# Reshaping a nanobody against a carboxypeptidase regulatory-like domain

An aspartate in a short helix near the target's C-terminus stands out at this site, a negative charge beside strands rich in nonpolar side chains. The target is a carboxypeptidase regulatory-like domain-containing protein from Pseudomonadota, and the binder is a nanobody. All structures and binding effects here come from computation rather than experiment.

Target sequence: MAASLCSASFAHTPLCACYGNGDGTVLCEGGFSDGASAAGIAMKVVDGTGNAIVDGKMDSNSEFEFTAPEGPYSVVFEGGEGHQIVIPSTDIAQ

Starting nanobody: QVQLVESGGGSVQAGGSLRLSCAASGRTDRISYMAWFRQAPGKERENVAVIIWASGTTYYAESVKGRFTISRDNAKNTVYLQMNSLKPEDTAVYYCAATRYHIIDYGDEALYDYWGQGTQVTVSS

Here is the predicted structure of the unmutated complex.
Amino acid sequence: MAASLCSASFAHTPLCACYGNGDGTVLCEGGFSDGASAAGIAMKVVDGTGNAIVDGKMDSNSEFEFTAPEGPYSVVFEGGEGHQIVIPSTDIAQ
Amino acid sequence: QVQLVESGGGSVQAGGSLRLSCAASGRTDRISYMAWFRQAPGKERENVAVIIWASGTTYYAESVKGRFTISRDNAKNTVYLQMNSLKPEDTAVYYCAATRYHIIDYGDEALYDYWGQGTQVTVSS
Repeated sequence: MAASLCSASFAHTPLCACYGNGDGTVLCEGGFSDGASAAGIAMKVVDGTGNAIVDGKMDSNSEFEFTAPEGPYSVVFEGGEGHQIVIPSTDIAQ
Repeated sequence: QVQLVESGGGSVQAGGSLRLSCAASGRTDRISYMAWFRQAPGKERENVAVIIWASGTTYYAESVKGRFTISRDNAKNTVYLQMNSLKPEDTAVYYCAATRYHIIDYGDEALYDYWGQGTQVTVSS
């Protein structure tokens, strides 16, 4: 009877959550829908003129922290296989 | 540990309107997206509307554009779905959903962490 018919998806969909810490820094947490770690996944912070301000990686805890630049910016989670998540600063809760 | 409770479902004749509510409680401080999904008899559950909590940006399924409006009240941790010009094909159980993630496929139900119990909407001709 069990409805655990798991021939369904073990999809490897990028996940990223970013939120402000209240002190001008932003913490992002990454992962994948199949439970895989986002450690080492490339992360970028791009300002409103298109310049990459930060070019880094998720740490061993699948976290990435940066100081929010002044003005508009976007966080880019480079999820691999041509999949990326682009998070405009307006979508990040402070 | 987010709980979602839908209300406002019911029966209405075609052309009518209903307003659904979804109250969120618990650890709501980190919700990134809230959404409405629906499941009609014999069909797969499908996304209806999405709202990005911080910016208020909205997205809609093509089948409901111009008729449905998703909105939020941040003070009450509540989202609404205003459904106008209802059609019999809108008959479904409507579910509220939320996720803490910024996701690339707003309509993929597998990416939503929290779900309400659903509320029935029935549109008769």

Numbering is sequential along each chain, with no antibody scheme applied. Initially, the nanobody's CDR2 meets that aspartate, Asp91, while CDR3 lies along the target strand from Pro14 to Ala17 and CDR1 reaches the target's Tyr19. Every mutation is made in the nanobody, on the running best.

## 1. Histidine 102 to phenylalanine

This CDR3 mutation is predicted to boost binding. Phe102 keeps histidine's backbone hydrogen bond to the target's Cys16 and its contacts with Ile87 and Asp91, while its packing shifts from Ala17 to Cys16. A nonpolar ring probably suits these largely hydrophobic surroundings better than an imidazole does. Nearby, the binder's Ile104 gains the target's His83, and Leu111 trades Thr13 for Leu15. Phe102 joins the running best.

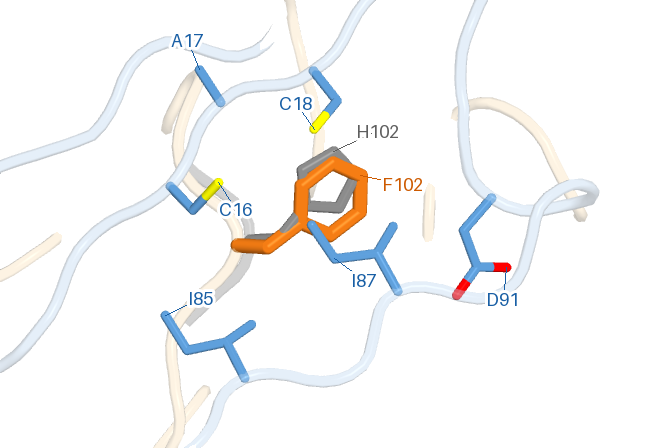
Histidine 102 (old, gray) to phenylalanine (new, orange), with target residues including Cys16, Ile87 and Asp91 in blue. The close-ups each come from a single predicted structure, whose polar contacts are dashed; only those that persist from model to model count as bonds in the text.

## 2. Arginine 30 to leucine and arginine 100 to serine

The double mutant is predicted to bind far more weakly. In CDR1, Leu30 still touches the target's Tyr19 but lacks arginine's hydrogen bond to it. In CDR3, Ser100 gives up the salt bridge to the target's Glu29 and only grazes Ala17. Either polar loss could be responsible, so both arginines stay.

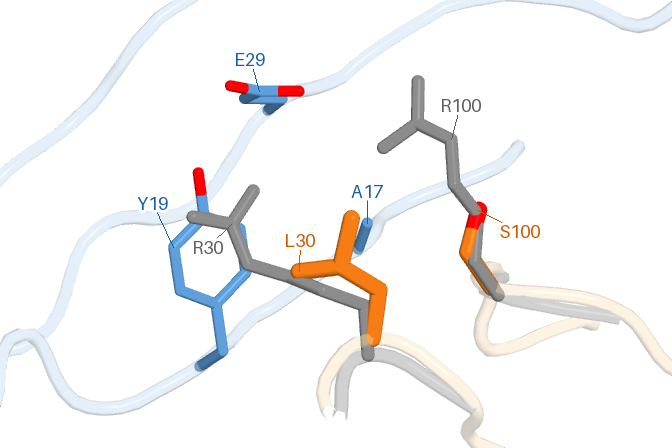
Arginine 30 to leucine and arginine 100 to serine, with target Ala17, Tyr19 and Glu29.

## 3. Isoleucine 52 to leucine

Predicted binding diminishes sharply with this CDR2 mutation. Ile52 rests against the target's Asp91, which leucine hardly reaches, and the binder's Ser55 stops packing against Thr90 and Asp91. Since the two side chains are isomers, shape seems to matter here.

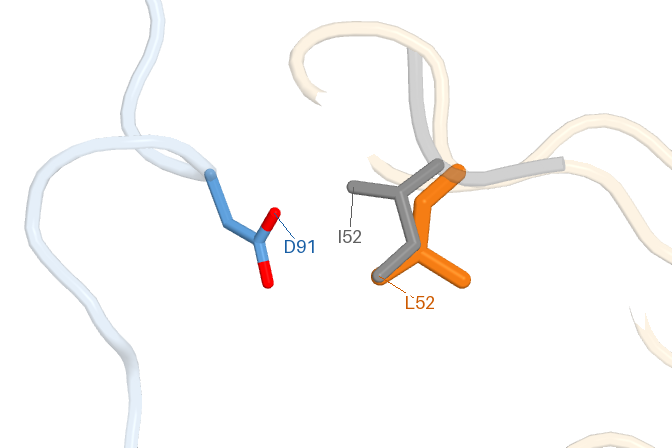
Isoleucine 52 to leucine, beside target Asp91.

## 4. Phenylalanine 102 to proline

Proline is predicted to diminish binding severely. No reliable pose emerges to compare with phenylalanine's contacts at the target's Cys16, Ile87 and Asp91. Proline removes the ring, restricts the backbone and has no amide hydrogen to donate, any of which could upset the pairing with Cys16.

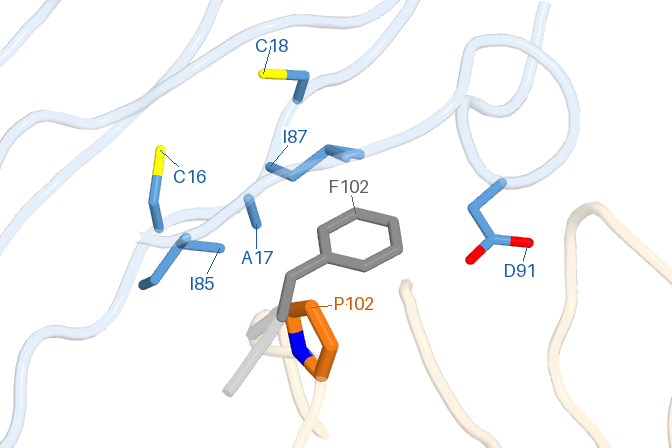
Phenylalanine 102 to proline, with target Cys16, Ile87 and Asp91.

## 5. Alanine 54 to glutamate and phenylalanine 102 to valine

Together, these mutations are predicted to make binding much weaker, and the complex cannot be placed with confidence. Ala54 in CDR2 touches the target's Asp91, so glutamate may bring like charges together. Valine, meanwhile, may be too short to reach Ile87 as phenylalanine does. The two effects cannot be separated.

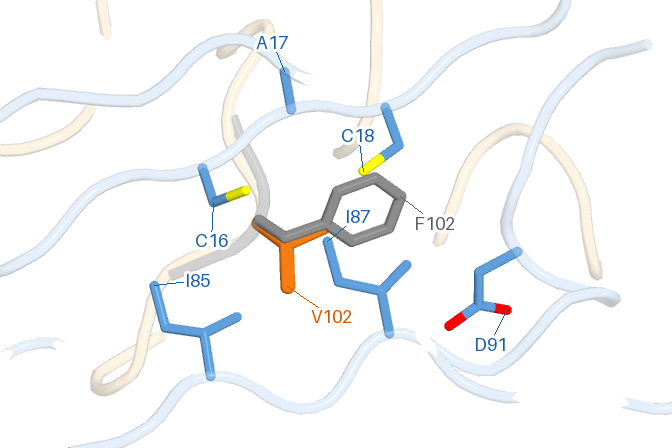
Phenylalanine 102 to valine, with target Cys16, Ile87 and Asp91.

## 6. Isoleucine 52 to asparagine

This variant is predicted to bind much more weakly. Asn52 still meets the target's Asp91, and only the binder's Ser55 loses a contact, with Thr90, which hardly explains so large a drop. Taken with leucine, it suggests that isoleucine's nonpolar, beta-branched shape helps support CDR2.

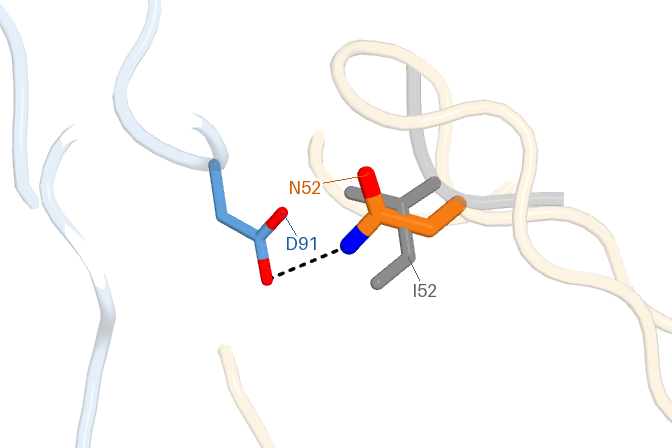
Isoleucine 52 to asparagine, next to target Asp91.

## 7. Tyrosine 101 to arginine

Arginine at this CDR3 position is predicted to diminish binding greatly. Tyr101 lies across the target's Leu15, Cys16 and Ala17, whereas the variant has no trustworthy pose. A flexible, charged side chain is probably a poor cover for this nonpolar stretch.

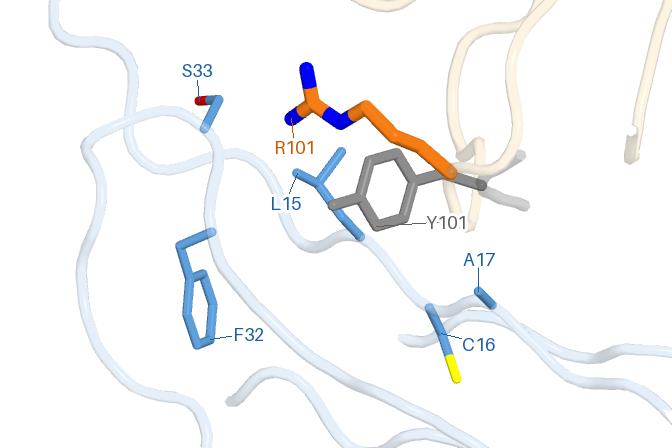
Tyrosine 101 to arginine, overlaid on the earlier design's pose, with target Leu15, Cys16, Ala17, Phe32 and Ser33.

## 8. Tyrosine 101 to leucine

The leucine variant is predicted to bind more weakly. It keeps tyrosine's contact with the target's Leu15 but loses Cys16 and Ala17. Leucine has suitable chemistry for this surface, yet apparently lacks the breadth of a ring.

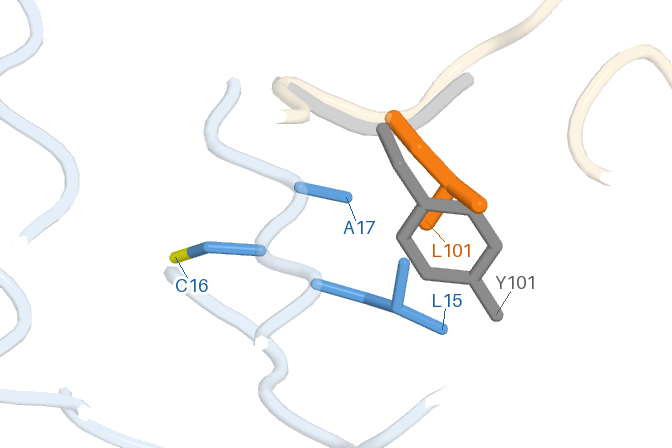
Tyrosine 101 to leucine, with target Leu15, Cys16 and Ala17.

## 9. Tyrosine 101 to histidine

With histidine, predicted binding is far weaker. The smaller ring touches the target's Leu15 and Cys16 but misses Ala17. It retains more of tyrosine's contacts than leucine does and still falls further behind the running best, so its polarity is a likely cost.

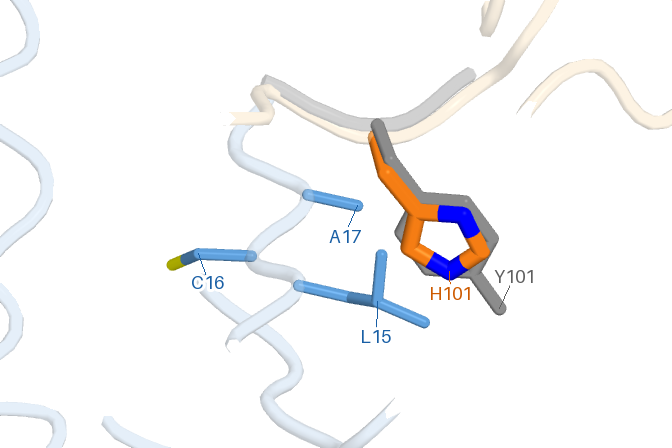
Tyrosine 101 to histidine, against target Leu15, Cys16 and Ala17.

## 10. Isoleucine 104 to histidine

This CDR3 mutation is predicted to diminish binding. Ile104 nestles against the target's Pro14 and His83, while histidine merely brushes Gln84. Elsewhere, hydrogen bonding to the target's Tyr19 passes from Arg30 to Arg100, and Ser55 loses Thr90. The lost nonpolar packing is the simplest explanation.

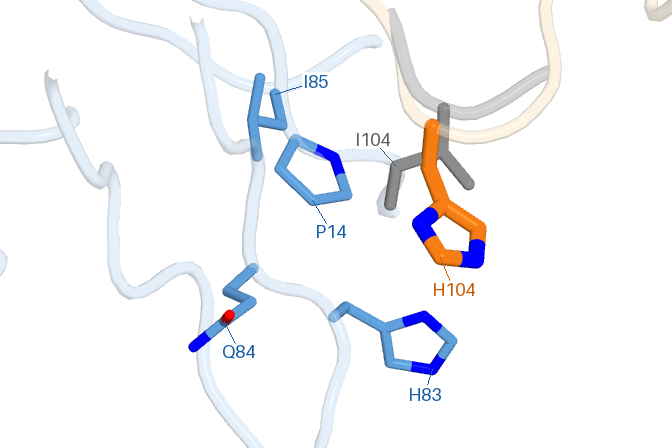
Isoleucine 104 to histidine, with target Pro14, His83, Gln84 and Ile85.

## 11. Tyrosine 101 to serine

Serine is predicted to diminish binding substantially, leaving the pose uncertain. Small and polar, it would presumably uncover the target's Leu15, Cys16 and Ala17, and a hydroxyl alone seems no substitute for tyrosine's ring. The running best still carries only the Phe102 mutation.

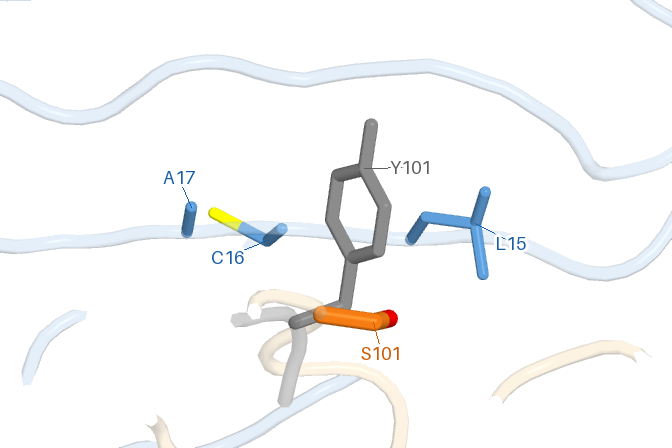
Tyrosine 101 to serine, overlaid on the earlier design's pose, with target Leu15, Cys16 and Ala17.

## 12. Alanine 54 to valine and tyrosine 101 to tryptophan

This pair is predicted to bind more tightly. Val54 keeps alanine's contact with the target's Asp91 and extends to Ile92 and Ala93. Trp101 covers Leu15, Cys16 and Ala17 as tyrosine does, with a broader ring system. Both plausibly bury more nonpolar surface, though neither can be credited alone. The binder's Ser55 loses Thr90 here too, so that contact looks dispensable. Both mutations enter the running best.

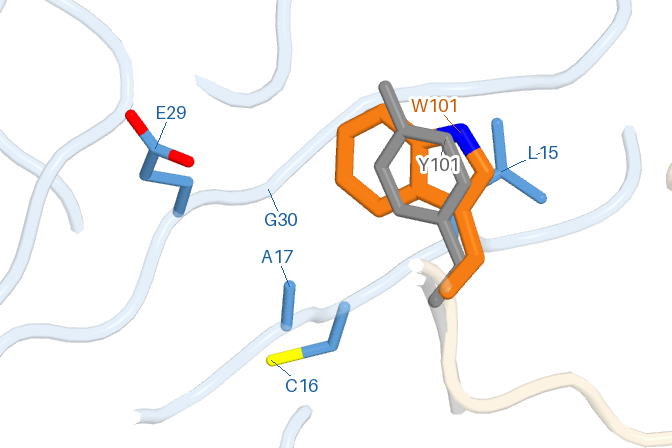
Tyrosine 101 to tryptophan, with target Leu15, Cys16, Ala17, Glu29 and Gly30.

## 13. Isoleucine 103 to leucine

Weaker binding is predicted for this CDR3 variant. Ile103 only skims the target's Pro14, Leu15 and Ile85, and leucine retains just a faint touch on Leu15. Such light contacts explain little, but losing the beta branch may make an extended backbone less favorable.

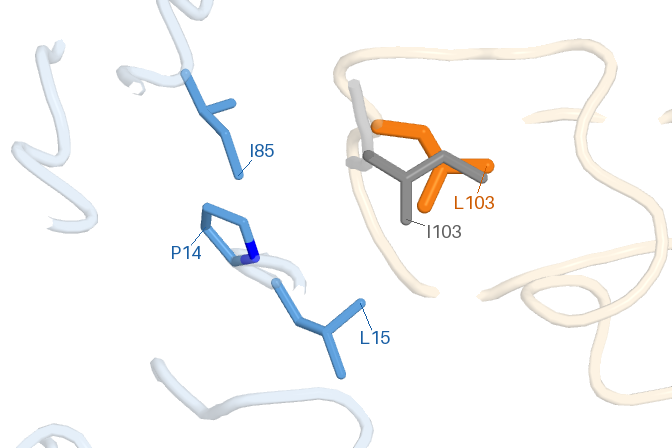
Isoleucine 103 to leucine, near target Pro14, Leu15 and Ile85.

## 14. Serine 55 to asparagine and leucine 111 to methionine

The combination is predicted to diminish binding. In CDR2, Asn55 keeps serine's hydrogen bond to the target's Asp91 and adds one to the Thr90 backbone, but no longer packs against Asp91. In CDR3, Met111 keeps leucine's contact with Leu15 and also reaches Ser33. These contacts do not account for the decline, and either mutation could cause it.

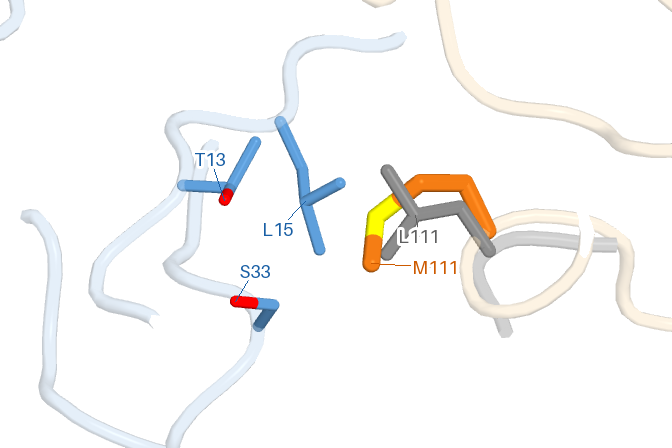
Leucine 111 to methionine, with target Thr13, Leu15 and Ser33.

## 15. Phenylalanine 102 to leucine

This variant is predicted to bind far more weakly. Leu102 preserves the backbone hydrogen bond to the target's Cys16 and the contact with Ile87, but loses packing against Cys16 and Asp91. The binder's Ile104 also loses Pro14 and His83. A flat ring therefore seems to help seat the neighboring part of CDR3 as well as itself.

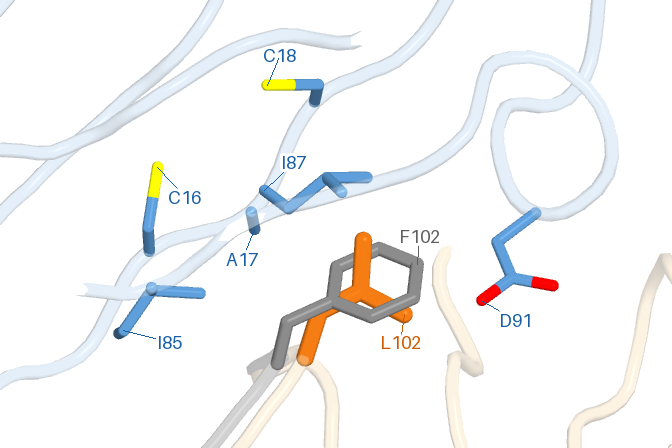
Phenylalanine 102 to leucine, among target Cys16, Ile87 and Asp91.

## 16. Isoleucine 103 to valine

Valine is predicted to boost binding. Like isoleucine, it makes only glancing contact with the target's Pro14, Leu15 and Ile85, and the binder's Leu111 actually loses Leu15, so contacts do not explain the gain. Keeping the beta branch with less bulk may suit the loop, which would also fit leucine's result. Val103 is carried forward.

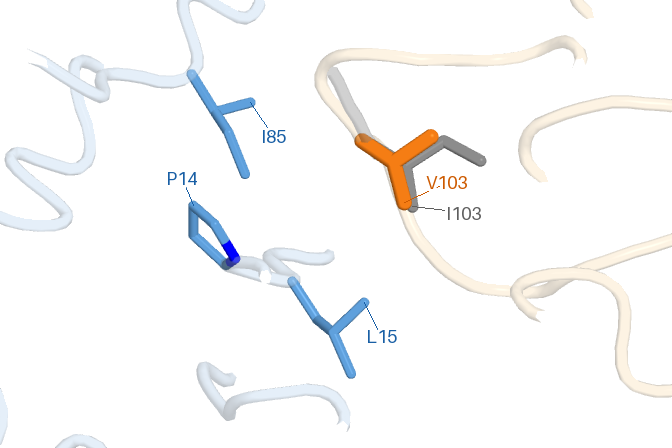
Isoleucine 103 to valine, near target Pro14, Leu15 and Ile85.

## What this target wants from a binder

The best design overall carries Val54, Trp101, Phe102 and Val103. It is predicted to bind far more tightly than the starting nanobody, with a confidently modelled interface.

Final nanobody: QVQLVESGGGSVQAGGSLRLSCAASGRTDRISYMAWFRQAPGKERENVAVIIWVSGTTYYAESVKGRFTISRDNAKNTVYLQMNSLKPEDTAVYYCAATRWFVIDYGDEALYDYWGQGTQVTVSS

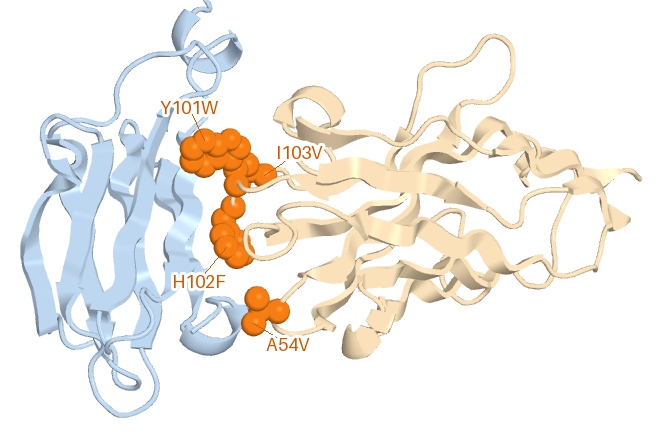
The final complex, with the target in pale blue, the nanobody in pale orange and side chains that differ from the start as orange spheres.

The predictions favor an interface centered on two aromatic CDR3 residues. Position 101 wants a large, mostly nonpolar ring over the target's Leu15 to Ala17, and the final tryptophan also reaches Glu29 and Gly30. Position 102 does best with phenylalanine against the target's Ile87 and Asp91, its backbone hydrogen-bonded to Cys16. Next come a small beta-branched residue at 103 and isoleucine at 104, facing the target's Pro14 and His83.

Around this core, the predictions favor Ile52 and Ser55 beside the target's Asp91, with Val54, tested only alongside Trp101, extending toward Ile92 and Ala93. They also favor keeping the binder's Arg30 and Arg100, which together provide polar links to Tyr19 and Glu29.

They disfavor small, charged or strongly polar side chains at 101, loss of the ring at 102, histidine at 104 and, less certainly, an acid at 54. Even conservative swaps need care, since leucine is predicted to diminish binding at 52, 101, 102 and 103.